An arginine on a helix of the target, a bacterial DUF4258 domain-containing protein, faces the binder from a site otherwise rich in histidines and tyrosines. The binder is a nanobody, numbered sequentially rather than by an antibody scheme. All structures and binding effects here are computed, and none has been tested experimentally.

Target: MKPTVDGERIRAAVRQGRLQWHQHALERCLERGISREEIVDVLVKGEIIEVYGQDKPYPSCLMLYVAREVLHVIAALDDDAGICHVITAYRPDLEHFEPGFRKRRK

Starting nanobody: QVQLAESGGGLVQPGGSLRLSCSASGGDVRIIEMGWYRQAPGKQRELVASILMIPLSLTNYADSVKGRFTISRDNVEKRVYLEMNNLKPEDTAVYYCNAGAMLKEYWGQGTQVTVSS

Predicted structure:
């Protein structure tokens, strides 16, 4: 009934133009030097490295994509409406992640 | 309904220091990011500093405050602090706590910081 967040559903939402930007979140991403185009690249080409199935109001996930730099995006999926919500984006660092940026440091 | 409680504003001489505090309470929502904005008379509200409230505490600072202000957080209590050092008259403004949840954001009522030469 309520599916888990997966990459195919995120890509489908983006392909259908159902990507929701929230002004406050987008502004902070832009201040970090991360463009809308870079975020879309992560959503379309990236891999899910963590899933937050209990997030409200929608389940969310952490995605990783390696371009010029490594990027992390948190996205939520309203699967009933087919809408992907961009929650935040950032460049991970070695203070918080192991090399490869897929696994959190203890 | 998320509620933000701010404290720590006041009047200080140039070169002085203040510490602002903000706590988020209420609501059954995950807070993603918290921070501080400021607005001086006749100016637009601007970001001062923000910090992610997820299990990664990445910070952002306005260029005008880098090296002088430090934002930090308490993971357990959804609380953020702004340590403001070497204050200048141009830092005079109302400082607003902001909390971003997944779909919406919340604002405090603001606290006045006045740096008087």
């Amino acid at each position: 009934m309520k599916p888990t967040v997966d990459g195919e559903r995120i890509r489908a939402a983006v392909r259908q133009g159902r990507l929701q930007w929230h002004q406050h979140a987008l502004e902070r991403c832009l201040e970090r030097g991360i463009s809308r185009e870079e975020i879309v690249d992560v959503l379309v080409k990236g891999e899910i490295i963590e899933v937050y199935g209990q997030d409200k109001p929608y389940p969310s996930c952490l995605m990783l994509y390696v371009a010029r730099e490594v990027l992390h995006v948190i996205a939520a999926l309203d699967d009933d409406a087919g809408i992907c919500h961009v929650i935040t984006a950032y460049r991970p660092d070695l203070e918080h992640f192991e090399p490869g940026f897929r696994k959190r440091r203890k | 309904q998320v509620q933000l409680a701010e404290s720590g504003g006041g009047l200080v001489q140039p070169g002085g220091s203040l510490r602002l505090s903000c706590s988020a309470s209420g609501g059954d929502v995950r807070i993603i990011e918290m921070g501080w904005y400021r607005q001086a008379p006749g100016k637009q509200r601007e970001l001062v500093a923000s910090i992610l409230m997820i299990p990664l505490s990445l910070t952002n600072y306005a260029d005008s405050v880098k090296g002088r202000f430090t934002i930090s957080r308490d993971n357990v209590e959804k609380r953020v602090y702004l340590e403001m050092n070497n204050l200048k008259p141009e830092d005079t403004a109302v400082y607003y706590c902001n909390a971003g949840a997944m779909l919406k954001e919340y604002w405090g009522q603001g606290t006045q910081v006045t740096v008087s030469s």

Each step makes one or two swaps in the template, the best design so far.

## Step 1: M102→A

The predicted binding call for M102→A is a loss. In CDR3, methionine reaches target D55, K56, P57, Y58, A76 and I87. Alanine retains only I87, probably leaving too much of this surface uncovered.

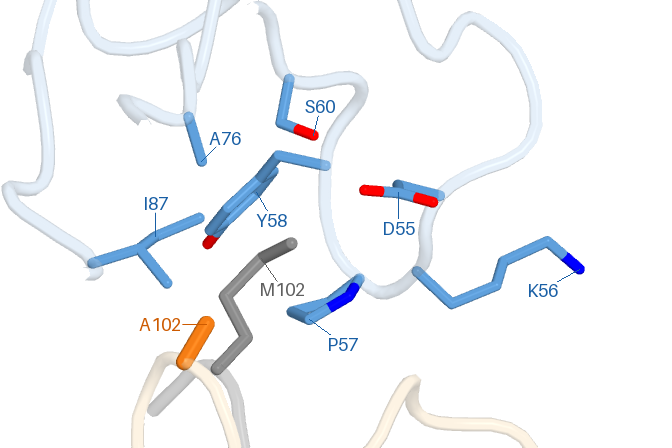
M102→A near target K56, Y58 and I87, with the old side chain gray, the new one orange and target residues blue. Throughout, dashed lines are the polar contacts of just the one model drawn; the text goes by what most predictions agree on, which may be fewer bonds.

## Step 2: S50→L

As far as modelled binding goes, S50→L is neutral. This CDR2 serine only grazes target R28. Leucine rests against the arginine to no evident advantage, and serine stays.

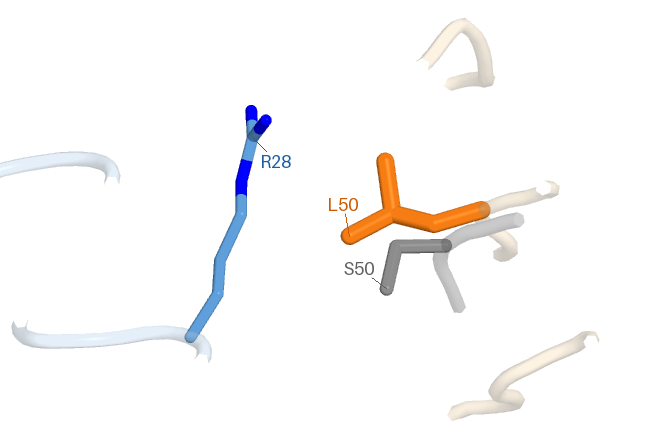
S50→L beside target R28.

## Step 3: E33→A

In the E33→A variant, predicted binding is far weaker than in the template. The CDR1 glutamate forms salt bridges with target R28 and R32, which alanine cannot do. The variant has no reliable modelled placement, so its contacts are unknown.

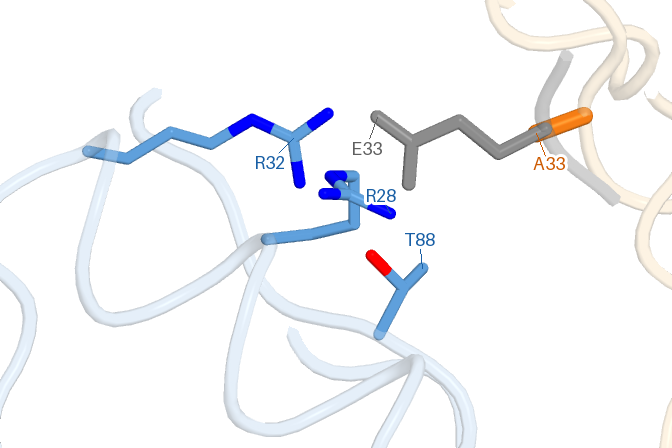
E33→A with target R28, R32 and T88.

## Step 4: R30→L

The computed verdict on R30→L is sharply reduced binding. Leucine in CDR1 still touches target D55 but loses arginine's salt bridge to it, suggesting that the charge matters. Binder M102 also leaves target D55, and binder E105 leaves target H24.

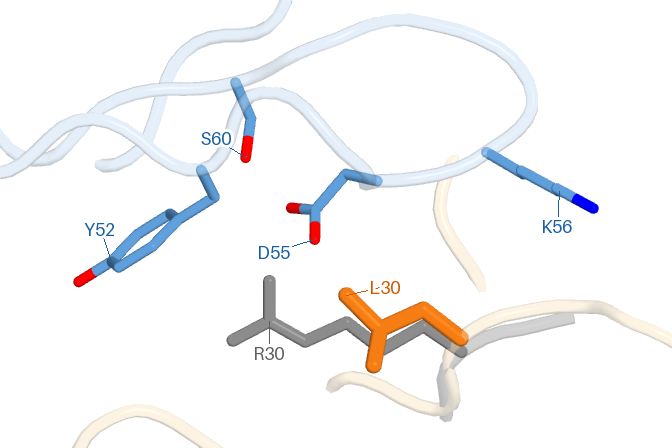
R30→L with target Y52 and D55.

## Step 5: S50→A

Where S50→A is made, predicted affinity is preserved. Alanine, like serine, just brushes target R28, and binder E105 loses contact with target H24 at no clear cost. Position 50 seems tolerant, and the template is unchanged.

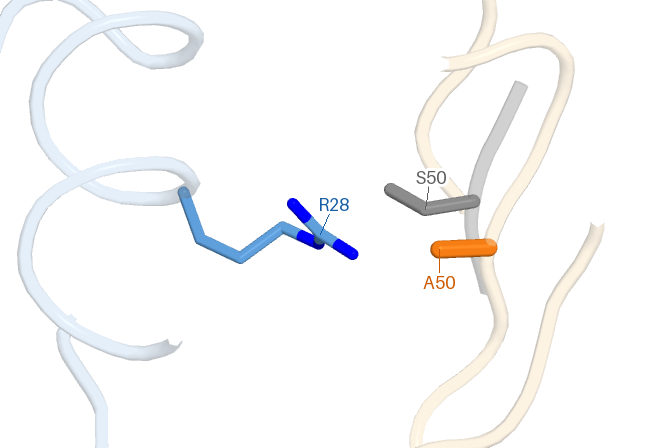
S50→A beside target R28.

## Step 6: E33→D and S57→P

Together, E33→D and S57→P improve predicted engagement of the target. The shorter aspartate gives up both salt bridges, stays against target R28 and hydrogen-bonds to target H24. In CDR2, proline settles on target H96, which serine hardly reached. Binder P55 gains target Y90, while binder M102 withdraws from target K56, P57 and Y58. Neither swap can be credited alone, and both enter the template.

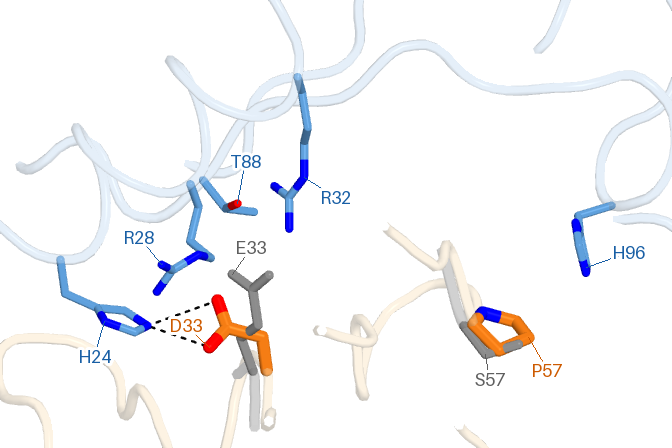
E33→D and S57→P with target H24, R28, R32 and H96.

## Step 7: D33→Y

The predicted call for D33→Y is a loss. Tyrosine lies against target H24 and R28 but lacks aspartate's hydrogen bond to H24. A bulky ring appears a poor substitute, even though binder A101 gains a backbone hydrogen bond to that histidine.

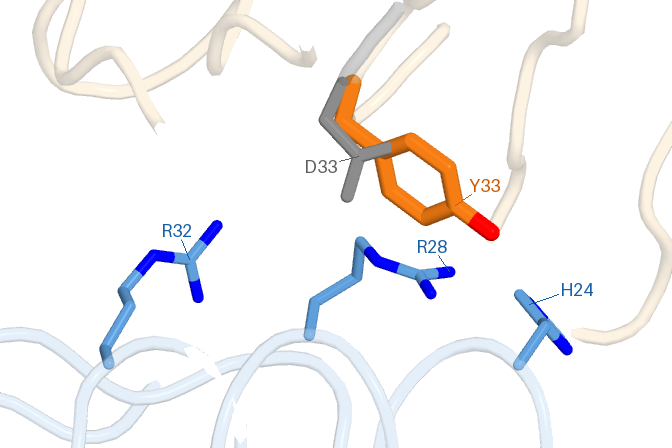
D33→Y with target H24, R28 and R32.

## Step 8: L56→K and L58→F

For modelled binding, L56→K with L58→F is severely detrimental. In CDR2, leucine 56 covers target Y90, H96 and F97, whereas lysine keeps only H96. Phenylalanine 58 meets target R32 just as leucine did. Lost aromatic packing is a plausible cause, though a positive charge or a larger ring could also contribute.

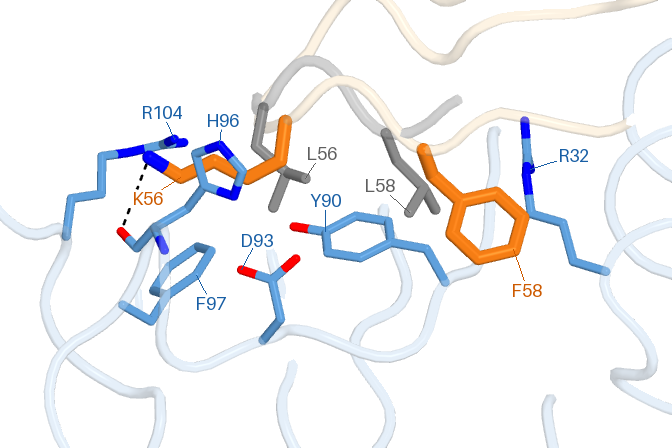
L56→K and L58→F with target R32, Y90, H96 and F97.

## Step 9: D33→N

The D33→N variant is expected to bind about as strongly as the template. Asparagine stays against target R28 and hydrogen-bonds to target R32 instead of H24, while framework Y37 of the binder gains a hydrogen bond to target E31. Negative charge at position 33 thus seems dispensable, although aspartate is retained.

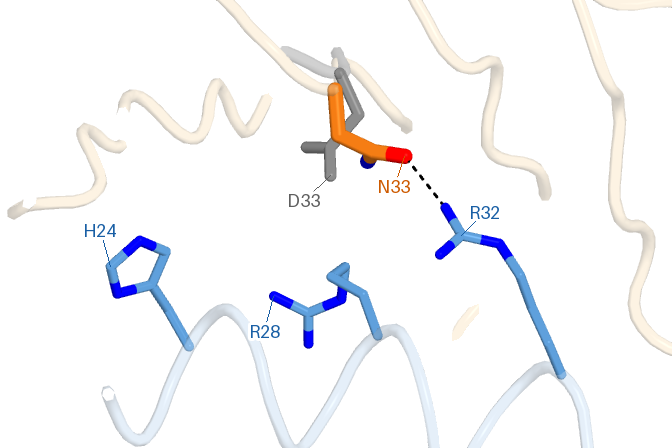
D33→N with target H24, R28 and R32.

## Step 10: G100→Y

The computed verdict on G100→Y is improved binding. This CDR3 glycine scarcely touches target H24, and tyrosine supplies a ring that rests against the histidine, probably explaining the gain. Binder M102 regains target K56 but leaves D55 and I87. Y100 joins the template.

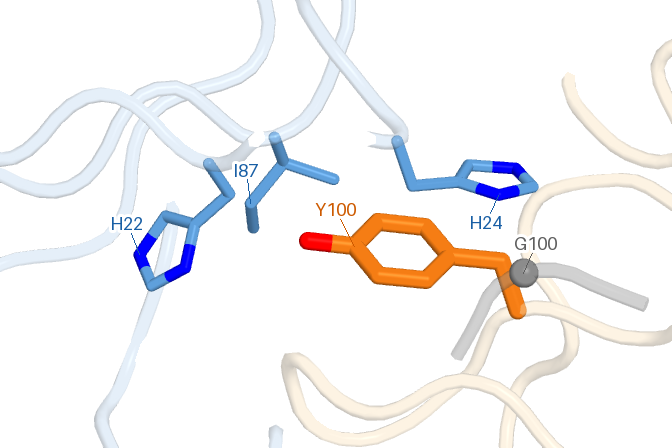
G100→Y with target H22, H24 and I87.

## Step 11: D33→A

With D33→A, predicted affinity falls steeply. Alanine loses the hydrogen bond to target H24 and the contact with R28. Hydrogen bonds from binder Y37 to target R28 and from binder E105 to target H24 also disappear, so position 33 may support a wider polar network.

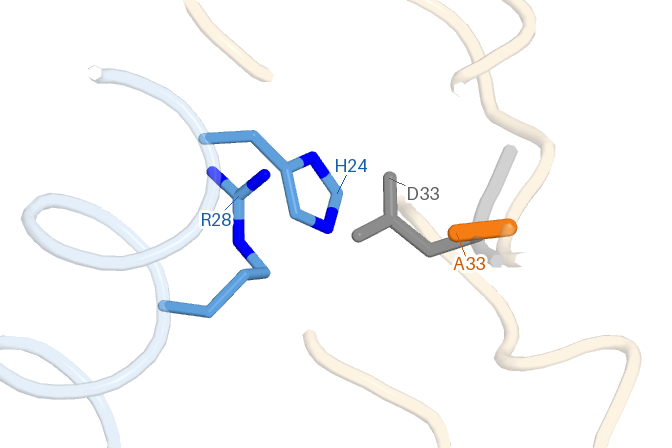
D33→A with target H24 and R28.

## Step 12: M102→A

On the present template, M102→A leaves predicted engagement about the same. Methionine now lies only against target K56, and alanine skims target K56 and P57. The swap that was costly in step 1 presumably has little left to remove. Methionine is kept.

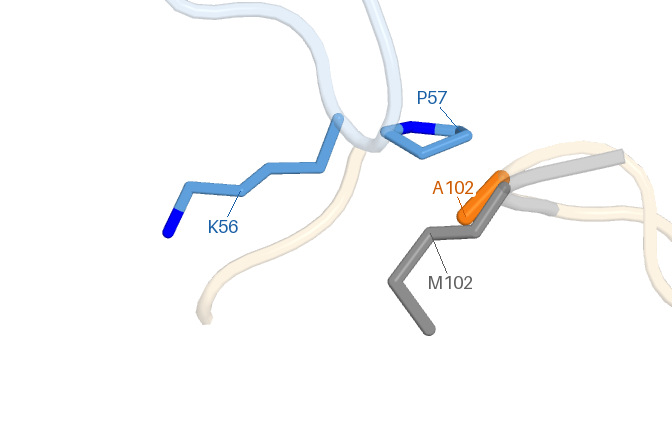
M102→A with target K56 and P57.

## Step 13: P57→I and L103→P

The predicted call for P57→I with L103→P is a large loss. Isoleucine barely reaches target H96, where proline sat snugly. In CDR3, leucine 103 contacts target H22, P57, Y58 and H85, but proline only brushes H22 and may also constrain the loop. Binder R30 and I32 lose contacts too, and a new salt bridge from binder D33 to target R28 does not compensate. The two swaps' contributions cannot be separated.

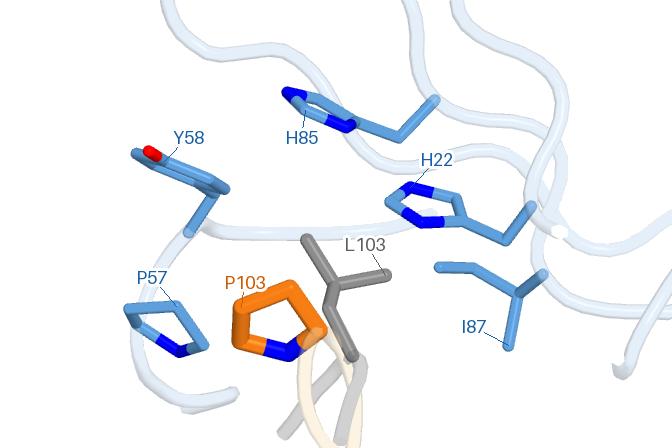
L103→P with target H22, P57, Y58 and H85.

## Step 14: L103→M

In terms of modelled binding, L103→M is neutral. Methionine keeps target P57, Y58 and H85 and exchanges H22 for I87. Either sizeable hydrophobic side chain seems to suit this patch, and leucine remains.

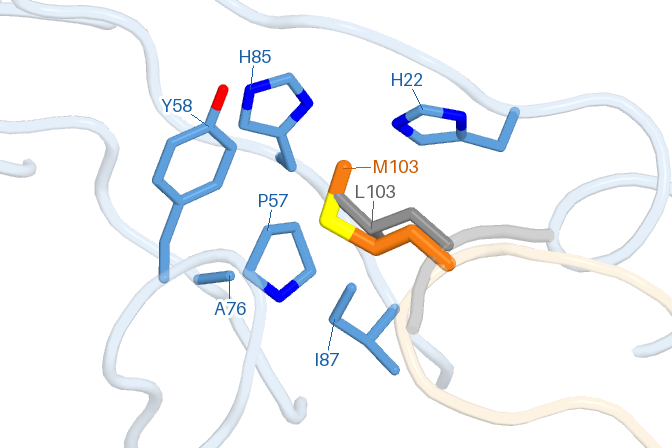
L103→M with target H22, Y58, H85 and I87.

## Step 15: I54→H

In the I54→H variant, predicted binding is stronger than in the template. This CDR2 isoleucine has only marginal contact with target I74. Histidine lies against target Y52 and hydrogen-bonds to both it and target R104, apparently using polar partners that isoleucine cannot. H54 is carried forward.

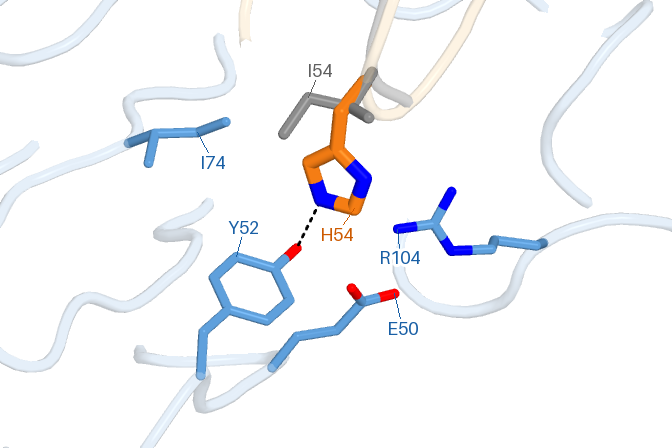
I54→H with target Y52, I74 and R104.

## Step 16: L52→Y

The computed verdict on L52→Y is reduced binding. Leucine in CDR2 contacts only target Y90. Tyrosine adds target R28, R32 and T88, with hydrogen bonds to T88 and the A89 backbone. However, binder H54 loses both its hydrogen bonds and binder D33 leaves target R28, suggesting that the larger ring displaces more useful interactions.

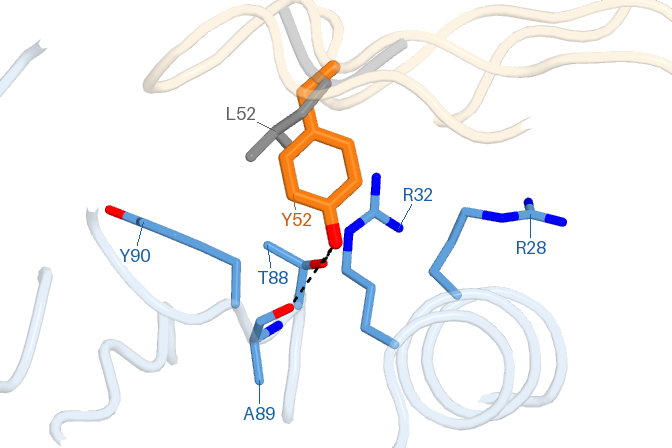
L52→Y with target R28, R32, T88, A89 and Y90.

## Step 17: D33→E and M102→A

Where D33→E and M102→A are made together, predicted affinity slips. Glutamate keeps aspartate's contacts with target H24 and R28 and adds a salt bridge to R32, while alanine loosens the contact with target K56. Binder H54 loses its hydrogen bond to target R104, and binder I32 leaves target T88. Since M102→A was neutral in step 12, the longer glutamate is the likelier cause, but it is not isolated here.

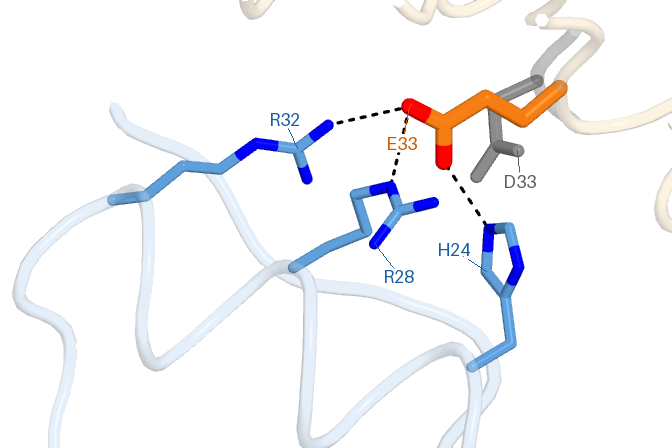
D33→E with target H24, R28 and R32.

## The design and its site

The best design comes from step 15 and carries E33→D, I54→H, S57→P and G100→Y. It has a confidently modelled interface and is predicted to bind far better than the starting nanobody.

Final nanobody: QVQLAESGGGLVQPGGSLRLSCSASGGDVRIIDMGWYRQAPGKQRELVASILMHPLPLTNYADSVKGRFTISRDNVEKRVYLEMNNLKPEDTAVYYCNAYAMLKEYWGQGTQVTVSS

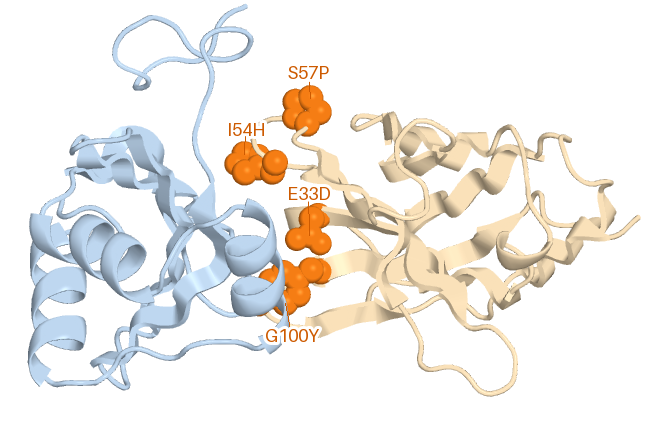
The final complex, with the target pale blue, the binder pale orange and side chains that differ from the start as orange spheres.

Against target H24 and R28, the predictions favor a short hydrogen-bonding side chain at binder position 33, aspartate or asparagine, and a tyrosine at 100. They also favor arginine at binder 30 opposite target D55, and histidine at binder 54 between target Y52 and R104.

The remaining surfaces appear to want nonpolar cover: leucine 56 and proline 57 by target Y90 and H96, both tested only in paired swaps, and leucine or methionine 103 against target P57, Y58 and H85. Binder position 50 is tolerant, and 102 matters less once its broad contacts are gone.

The predictions disfavor alanine or tyrosine at binder 33, leucine at 30 and tyrosine at 52, as well as the pairs that put lysine at 56 or proline at 103. Extra contacts seem worthwhile only when the neighboring hydrogen bonds survive.